Student: The target is a nucleic acid-binding protein from Streptomyces: MAKPYDFPSDLLAGQEELHQVRAELSALLKRLPWSVVPLDGFSDDNGWRKVERPASPGWTEDEQAEVEKLRQREHELAVFVSGHRFWSELAATERVDARMKLKHAHEAPAQDED

The starting minibinder is: QSESERIFKSLLEDLKAAVGKYSKKEVAFYLDIIKDVGFSSSQEKKFKEVFKKNFSDIKEVKKYLQ

Computed backbone of the complex, before any changes:
């Protein structure tokens, strides 16, 4: 009979915000050009091999700043979650399981896991 | 003693205690934590020494050590 861990509310909130920040960062990166720096496109077809690269307009200063802000917040939250004193209160044999359960706590523990 | 150093020591201690006890999935999970937090080169060297000595048969560890 497994007991759920009694995660402190600040730890739960930190993990939740970490998930939100990662989702925002992922969505932002998908909308941005493949290269941060402006690069010309390139195409060279020498008859038996084709080499090409699309142009990239680069990222604006605002786009770079927004990505950096999200990365900074992501790091701060990762440090907060991983370094929470709650983990030191658990036996070593419980810590890995507890950390994994916290990471997945928001993933709809759907009482119908069957 | 900084927050980073406290977390480093805690995770390193957990990883050393894991030798012979943690599954491959559990070791890989700790590797993800280490990557998420980010550590200095000297701290990463110490993690890599433990991984290389004790967990080198794990796919994710082999990739990290490259």
């Amino acid at each position: 009979m497994a007991k759920p861990y009694d995660f402190p509310s600040d730890l739960l909130a930190g993990q939740e915000e970490l998930h939100q920040v990662r989702a925002e960062l992922s969505a932002l990166l998908k909308r941005l050009p493949w290269s941060v720096v402006p690069l010309d496109g390139f195409s060279d077809d020498n008859g038996w091999r084709k080499v090409e690269r699309p142009a990239s307009p680069g990222w604006t200063e605002d786009e770079q700043a927004e990505v950096e802000k999200l990365r900074q917040r992501e790091h701060e939250l990762a440090v907060f979650v991983s370094g929470h004193r709650f983990w030191s209160e658990l036996a070593a044999t419980e810590r890995v399981d507890a950390r994994m359960k916290l990471k997945h706590a928001h993933e709809a523990p759907a009482q119908d896991e069957d | 003693q900084s927050e980073s150093e406290r977390i480093f020591k805690s995770l390193l201690e957990d990883l050393k205690a894991a030798v012979g006890k943690y599954s491959k999935k559990e070791v890989a999970f700790y590797l993800d934590i280490i990557k998420d937090v980010g550590f200095s080169s000297s701290q990463e060297k110490k993690f890599k020494e433990v991984f290389k000595k004790n967990f080198s048969d794990i796919k994710e560890v082999k990739k990290y050590l490259q």

Where do they meet?

Tutor: On a helical surface of the target. The binder's first helix lies against target V79, G83 and R95, while its second reaches R22, H75, V96, R99, M100 and K103. All structures and binding effects here are computed rather than measured, and may be mistaken.

Student: Binder E3 grazes target V79 and G83, R6 hydrogen-bonds to the G83 backbone near R85, and I33 brushes S82 and R99. Which way does affinity move with E3M/R6L/I33T?

Tutor: Sharply downward, in the prediction, with no reliable pose. Leucine cannot make arginine's side-chain hydrogen bond, but any of the substitutions could be responsible.

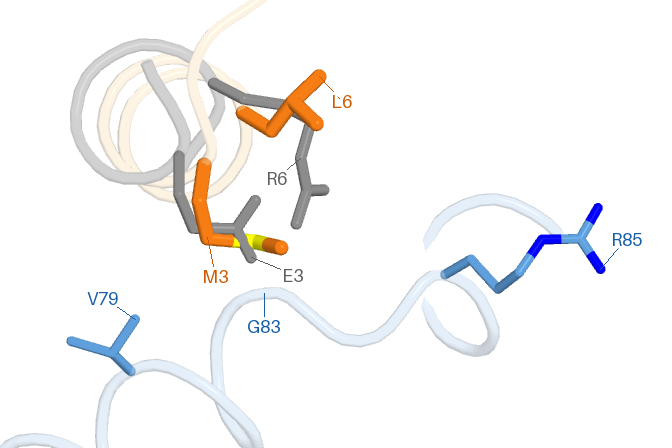
E3M and R6L near target V79, G83 and R85, with old side chains gray, new ones orange and target residues blue. Dashes in these pictures mark polar contacts in a single prediction; only those that persist from model to model count as bonds in the text.

Student: Binder I7 rests on target V79 and G83, E13 has no stable contact, and K25 grazes M100. Is I7L/E13R/K25A worth pursuing?

Tutor: Yes, it is predicted to bind far better and becomes the incumbent, our best so far. L7 packs against V79 and S82, A25 grazes V96, and R13 stays free. The pose shifts: binder S4 gains target H75 and F29 gains W87, while D14 loses its R95 salt bridge and Y22 and E26 leave V96. Leucine's shape may permit this reseating, though its contribution isn't isolated.

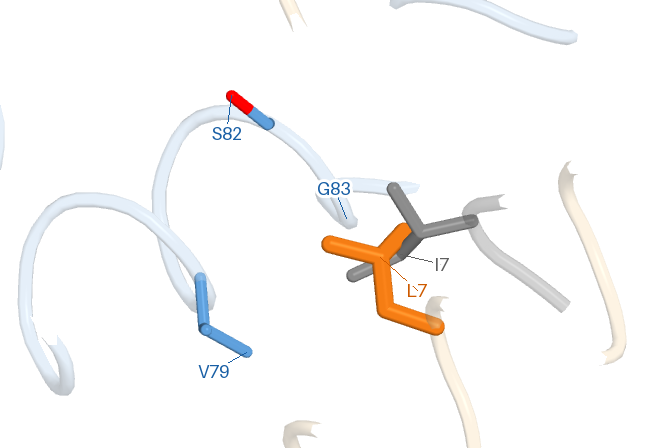
I7L beside target V79, S82 and G83.

Student: Binder D32 lies against target R99 and forms salt bridges with it and K103. Should I order D32Q?

Tutor: No, predicted binding drops steeply, and no dependable pose emerges. Glutamine is neutral, so the likely cause is lost charge pairing.

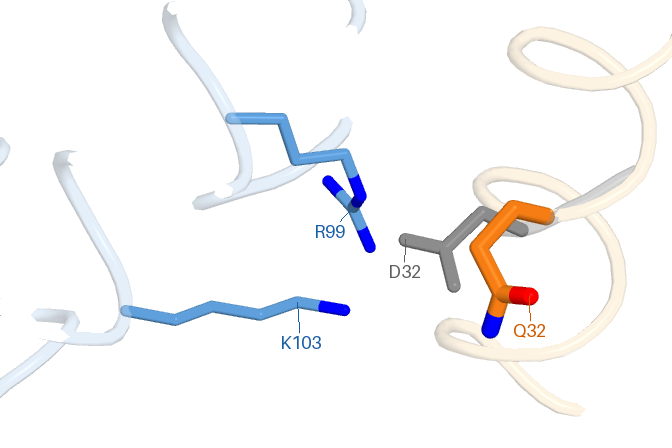
D32Q laid onto the earlier pose, with target R99 and K103.

Student: Would E3P/D32G hurt the grip? Binder E3 skims target V79, and D32 has those salt bridges.

Tutor: Yes, the expected weakening is large. P3 still skims V79, but G32 scarcely reaches R99. Glycine removes the charge, and both new residues can destabilize helices.

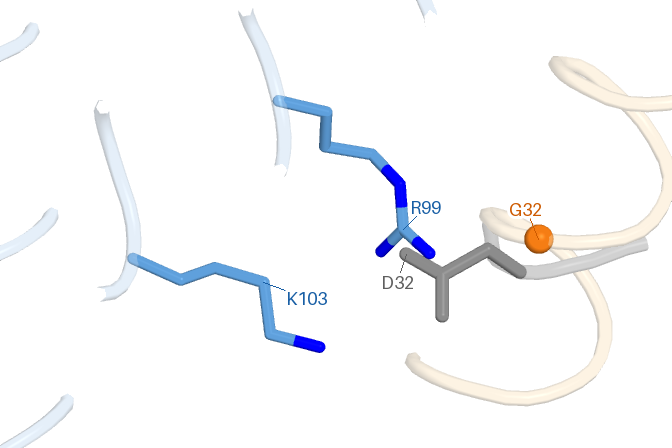
D32G near target R99 and K103.

Student: Next to D32, binder I33 sits against target S82 and R99. Where does D32K/I33R take affinity?

Tutor: Far downward, as modelled, without a trustworthy pose. Both substitutions bring positive charge toward R99, so repulsion is plausible.

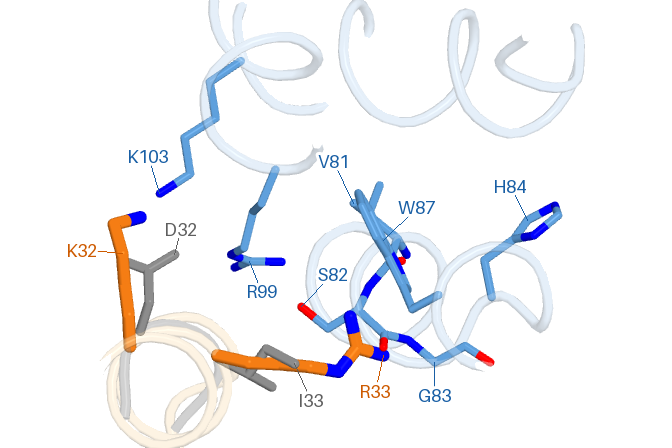
D32K and I33R laid onto the earlier pose, with target residues including S82, W87, R99 and K103.

Student: Binder Q1 makes no lasting contact, and A28 brushes target V96. Is Q1L/A28F worth pursuing?

Tutor: Not for binding, which is predicted to be about unchanged. L1 stays free and F28 only brushes V96, so the ring apparently finds little to grip.

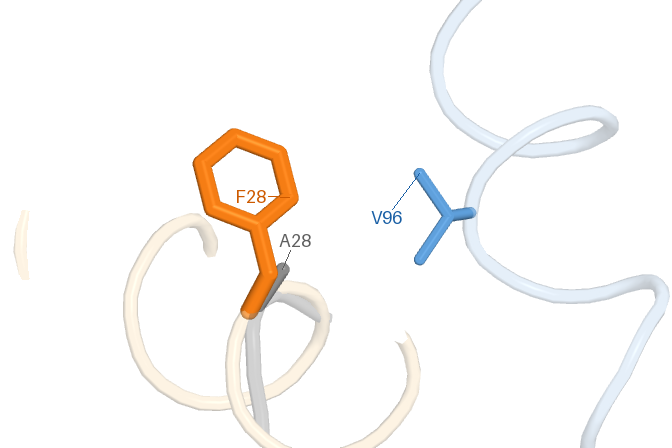
A28F beside target V96.

Student: Binder S4 touches and hydrogen-bonds to target H75, E26 rests on A92, and F29 lies against W87, R95 and R99. Does S4E/E26D/F29H bind better or worse?

Tutor: Much worse, by prediction. E4 keeps the hydrogen bond and packs against V79, D26 grazes V96, and H29 moves to V96 and M100. Binder D32 loses R99 and K103. Polar histidine may fill phenylalanine's place poorly, dislodging the second helix.

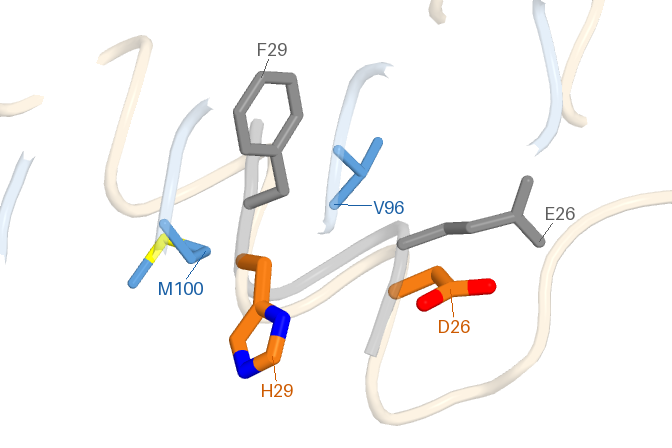
F29H and E26D near target V96 and M100, with the old binder laid onto the new pose.

Student: Would S4N/L7I/V37T hurt? Binder S4 holds target H75, L7 covers V79 and S82, and V37 touches A78 while making a backbone hydrogen bond to H75.

Tutor: Yes, computed binding weakens greatly, with no convincing pose. These modest changes all affect the same patch, suggesting a close fit there.

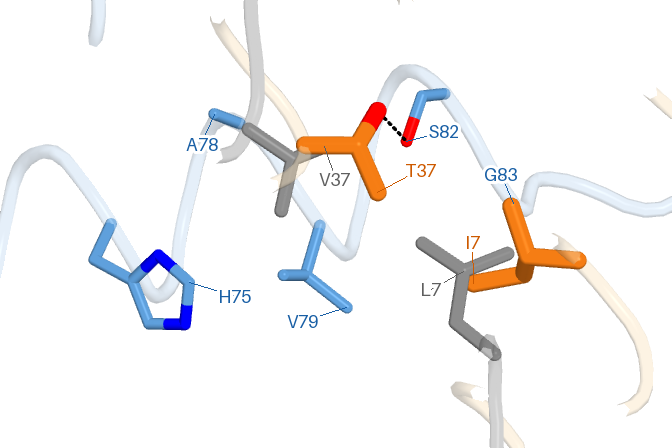
V37T and L7I with target H75, A78, V79, S82 and G83.

Student: With binder S4 on target H75 and F29 on W87, R95 and R99, which direction does S4I/F29L go?

Tutor: Downward, the prediction says. I4 trades H75 for V79, and L29 lies against R99 and M100. In the shifted pose, binder L7 leaves V79 and D32 leaves R99, while D14 regains R95, with R13 near that like charge. Losing the hydroxyl, the ring or both probably unseats the binder.

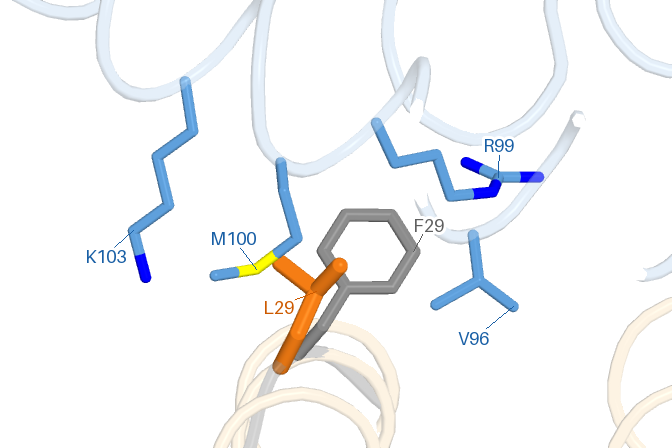
F29L with target V96, R99, M100 and K103, the old binder laid onto the new pose.

Student: Binder I34 has no steady contact with the target. Is I34V worth pursuing?

Tutor: Yes, it is expected to bind better and becomes the incumbent. V34 makes no contact either, but binder F29 gains target V96. Any effect is presumably indirect, perhaps through the binder's internal packing.

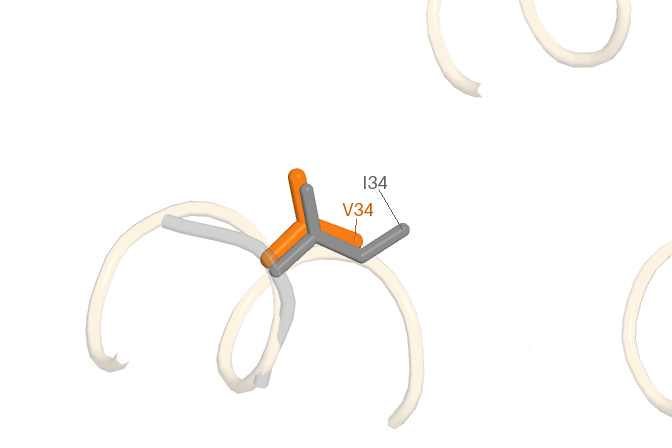
I34V, with no target residue close enough to draw.

Student: Binder Y22, in a loop, is now off the target, and A28 rests against V96. Should I order Y22D/A28L?

Tutor: Yes, predicted binding improves, making it the incumbent. D22 stays free, L28 only grazes V96, and binder F29 and D32 lose V96 and M100 respectively. The contacts don't explain the gain.

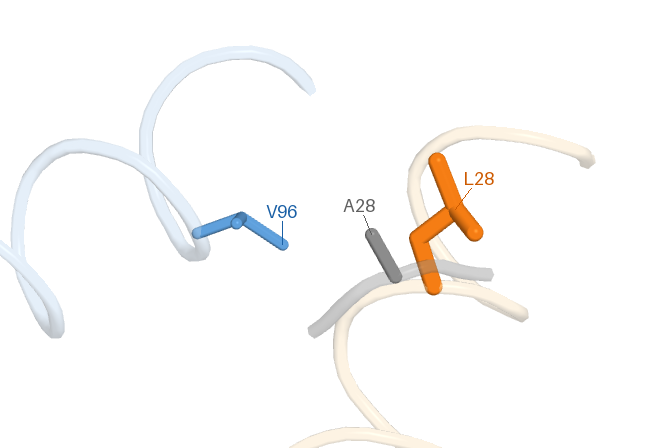
A28L beside target V96.

Student: Binder L7 covers target V79 and S82. Would L7M hurt?

Tutor: Yes, modelled binding weakens. M7 touches the same residues, so leucine's branched, less flexible side chain may simply fit better.

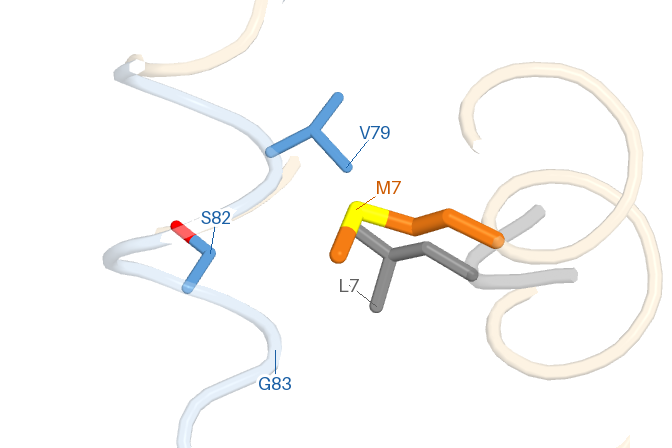
L7M with target V79, S82 and G83.

Student: Besides L7 on that patch, binder A25 meets target T93 and L28 skims V96. Which way does L7I/A25E/L28V move affinity?

Tutor: Steeply downward, as computed. I7 slips to G83, E25 moves to M100, and V28 loses contact. Isoleucine branches closer to the backbone and may seat poorly, though the other substitutions could matter too.

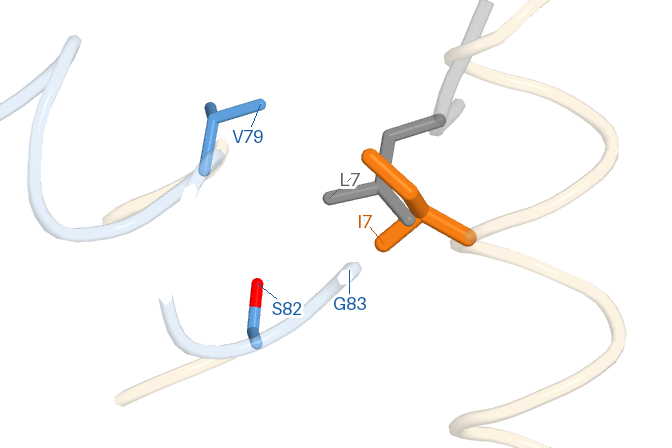
L7I with target V79, S82 and G83.

Student: Binder E26 leans on target A92. Is E26R worth pursuing?

Tutor: Not for binding; the prediction is about level. R26 keeps A92 despite approaching the positive R95, suggesting that charge matters little here.

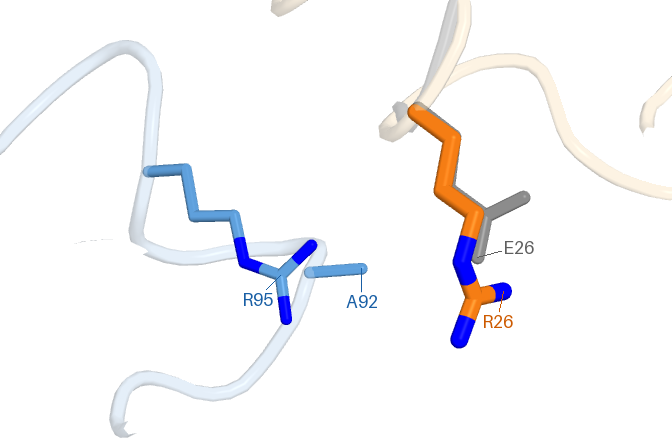
E26R with target A92 and R95.

Student: Binder D36 forms salt bridges with target R22 and R99, plus a backbone hydrogen bond to R22. S4 holds H75, and E26 touches A92. Is S4I/E26D/D36P better or worse?

Tutor: Far worse in the prediction, with no reliable pose. Proline removes the charge and may distort the helix, while I4 lacks serine's hydroxyl. Their effects can't be separated from that of D26.

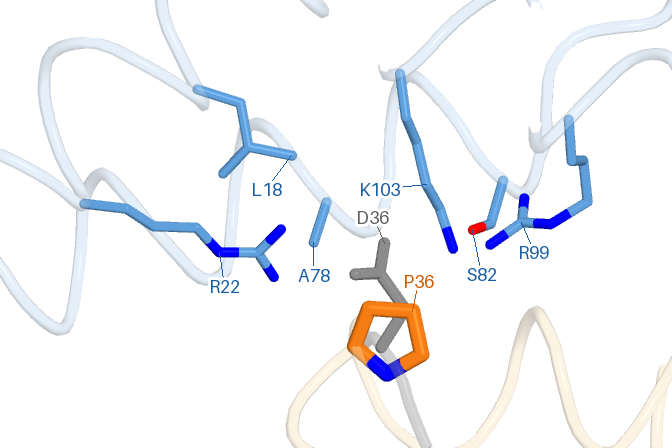
D36P laid onto the earlier pose, with target residues including R22, R99 and K103.

Student: Binder Q1 and S42 lack stable contacts, and A25 meets target T93. Would Q1N/A25P/S42E hurt?

Tutor: No, predicted binding holds steady. N1 grazes E76, E42 stays free, and P25 touches A92 and T93. Proline is probably tolerated because it sits near the start of the helix.

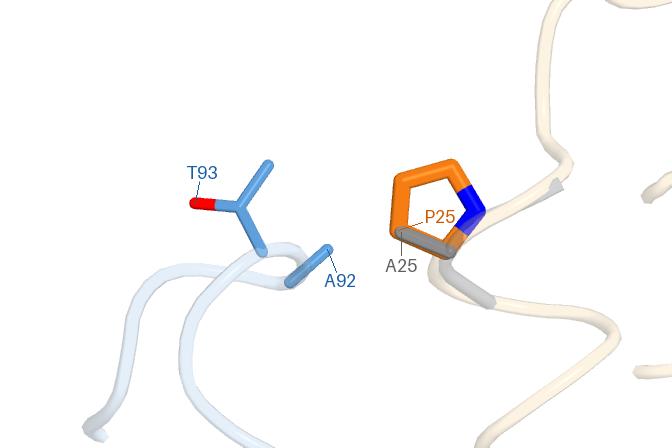
A25P with target A92 and T93.

Student: Binder E26 touches target A92, and L28 brushes V96. Where does E26Q/L28A take affinity?

Tutor: A long way down, as modelled. Both contacts persist, but binder A25 loses T93. Since position 26 tolerates arginine, suspicion falls on L28A, though the contacts reveal little about why.

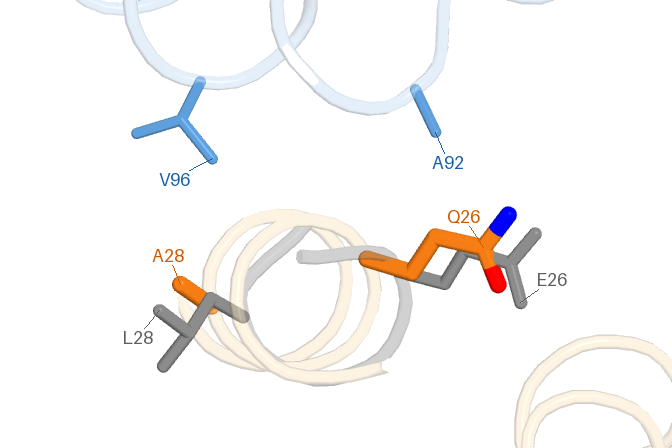
E26Q and L28A with target A92 and V96.

Student: Binder D32 still pairs with target R99 and K103. Is D32Q worth pursuing on this incumbent?

Tutor: No, it is predicted to bind far worse. Q32 lies against V96 and R99 but forms no salt bridge, so contact apparently cannot replace charge.

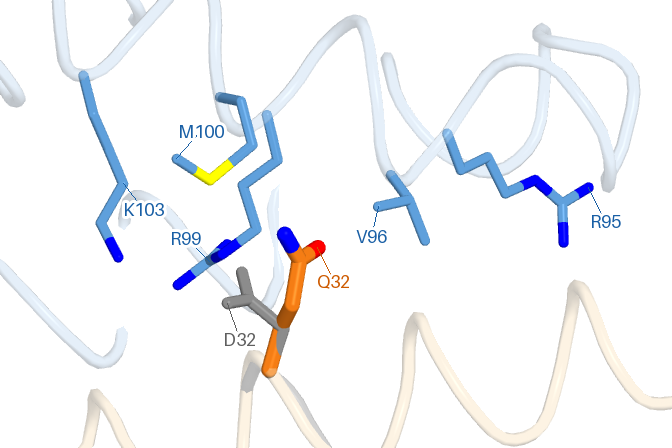
D32Q with target R95, V96, R99, M100 and K103.

Student: Which design is best overall?

Tutor: The incumbent carrying I7L/E13R/Y22D/K25A/A28L/I34V, with a confidently modelled interface and far better predicted binding than the start: QSESERLFKSLLRDLKAAVGKDSKAEVLFYLDIVKDVGFSSSQEKKFKEVFKKNFSDIKEVKKYLQ

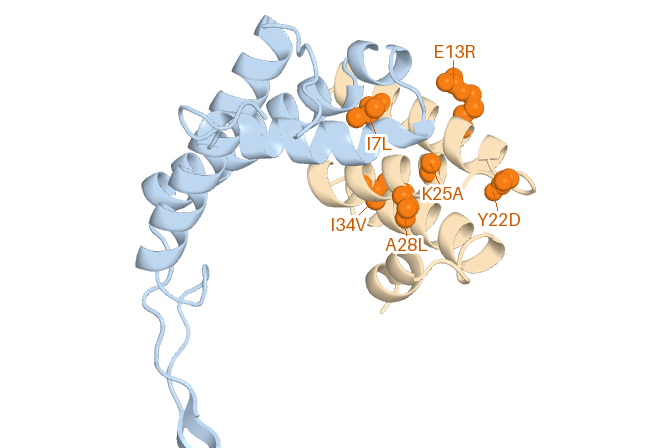
The final complex, with the target pale blue, the binder pale orange and side chains that differ from the start as orange spheres.

Student: What does this target want from a binder?

Tutor: The predictions most clearly favor aspartate at binder position 32, facing target R99 and K103, and leucine at 7, against V79 and S82. With evidence only from combined substitutions, they also favor aspartate at 36 for R22 and R99, phenylalanine at 29 beside W87, serine at 4 for H75, and hydrophobic I33 and V37 against S82 and A78. Position 25 suits compact alanine or proline, and 26 accepts either charge. V34 and the D22/L28 pair help without an evident direct grip. Avoid neutral or positive residues at 32 and methionine at 7, and be wary of isoleucine at 7, proline at 36 and shrinking L28 or F29.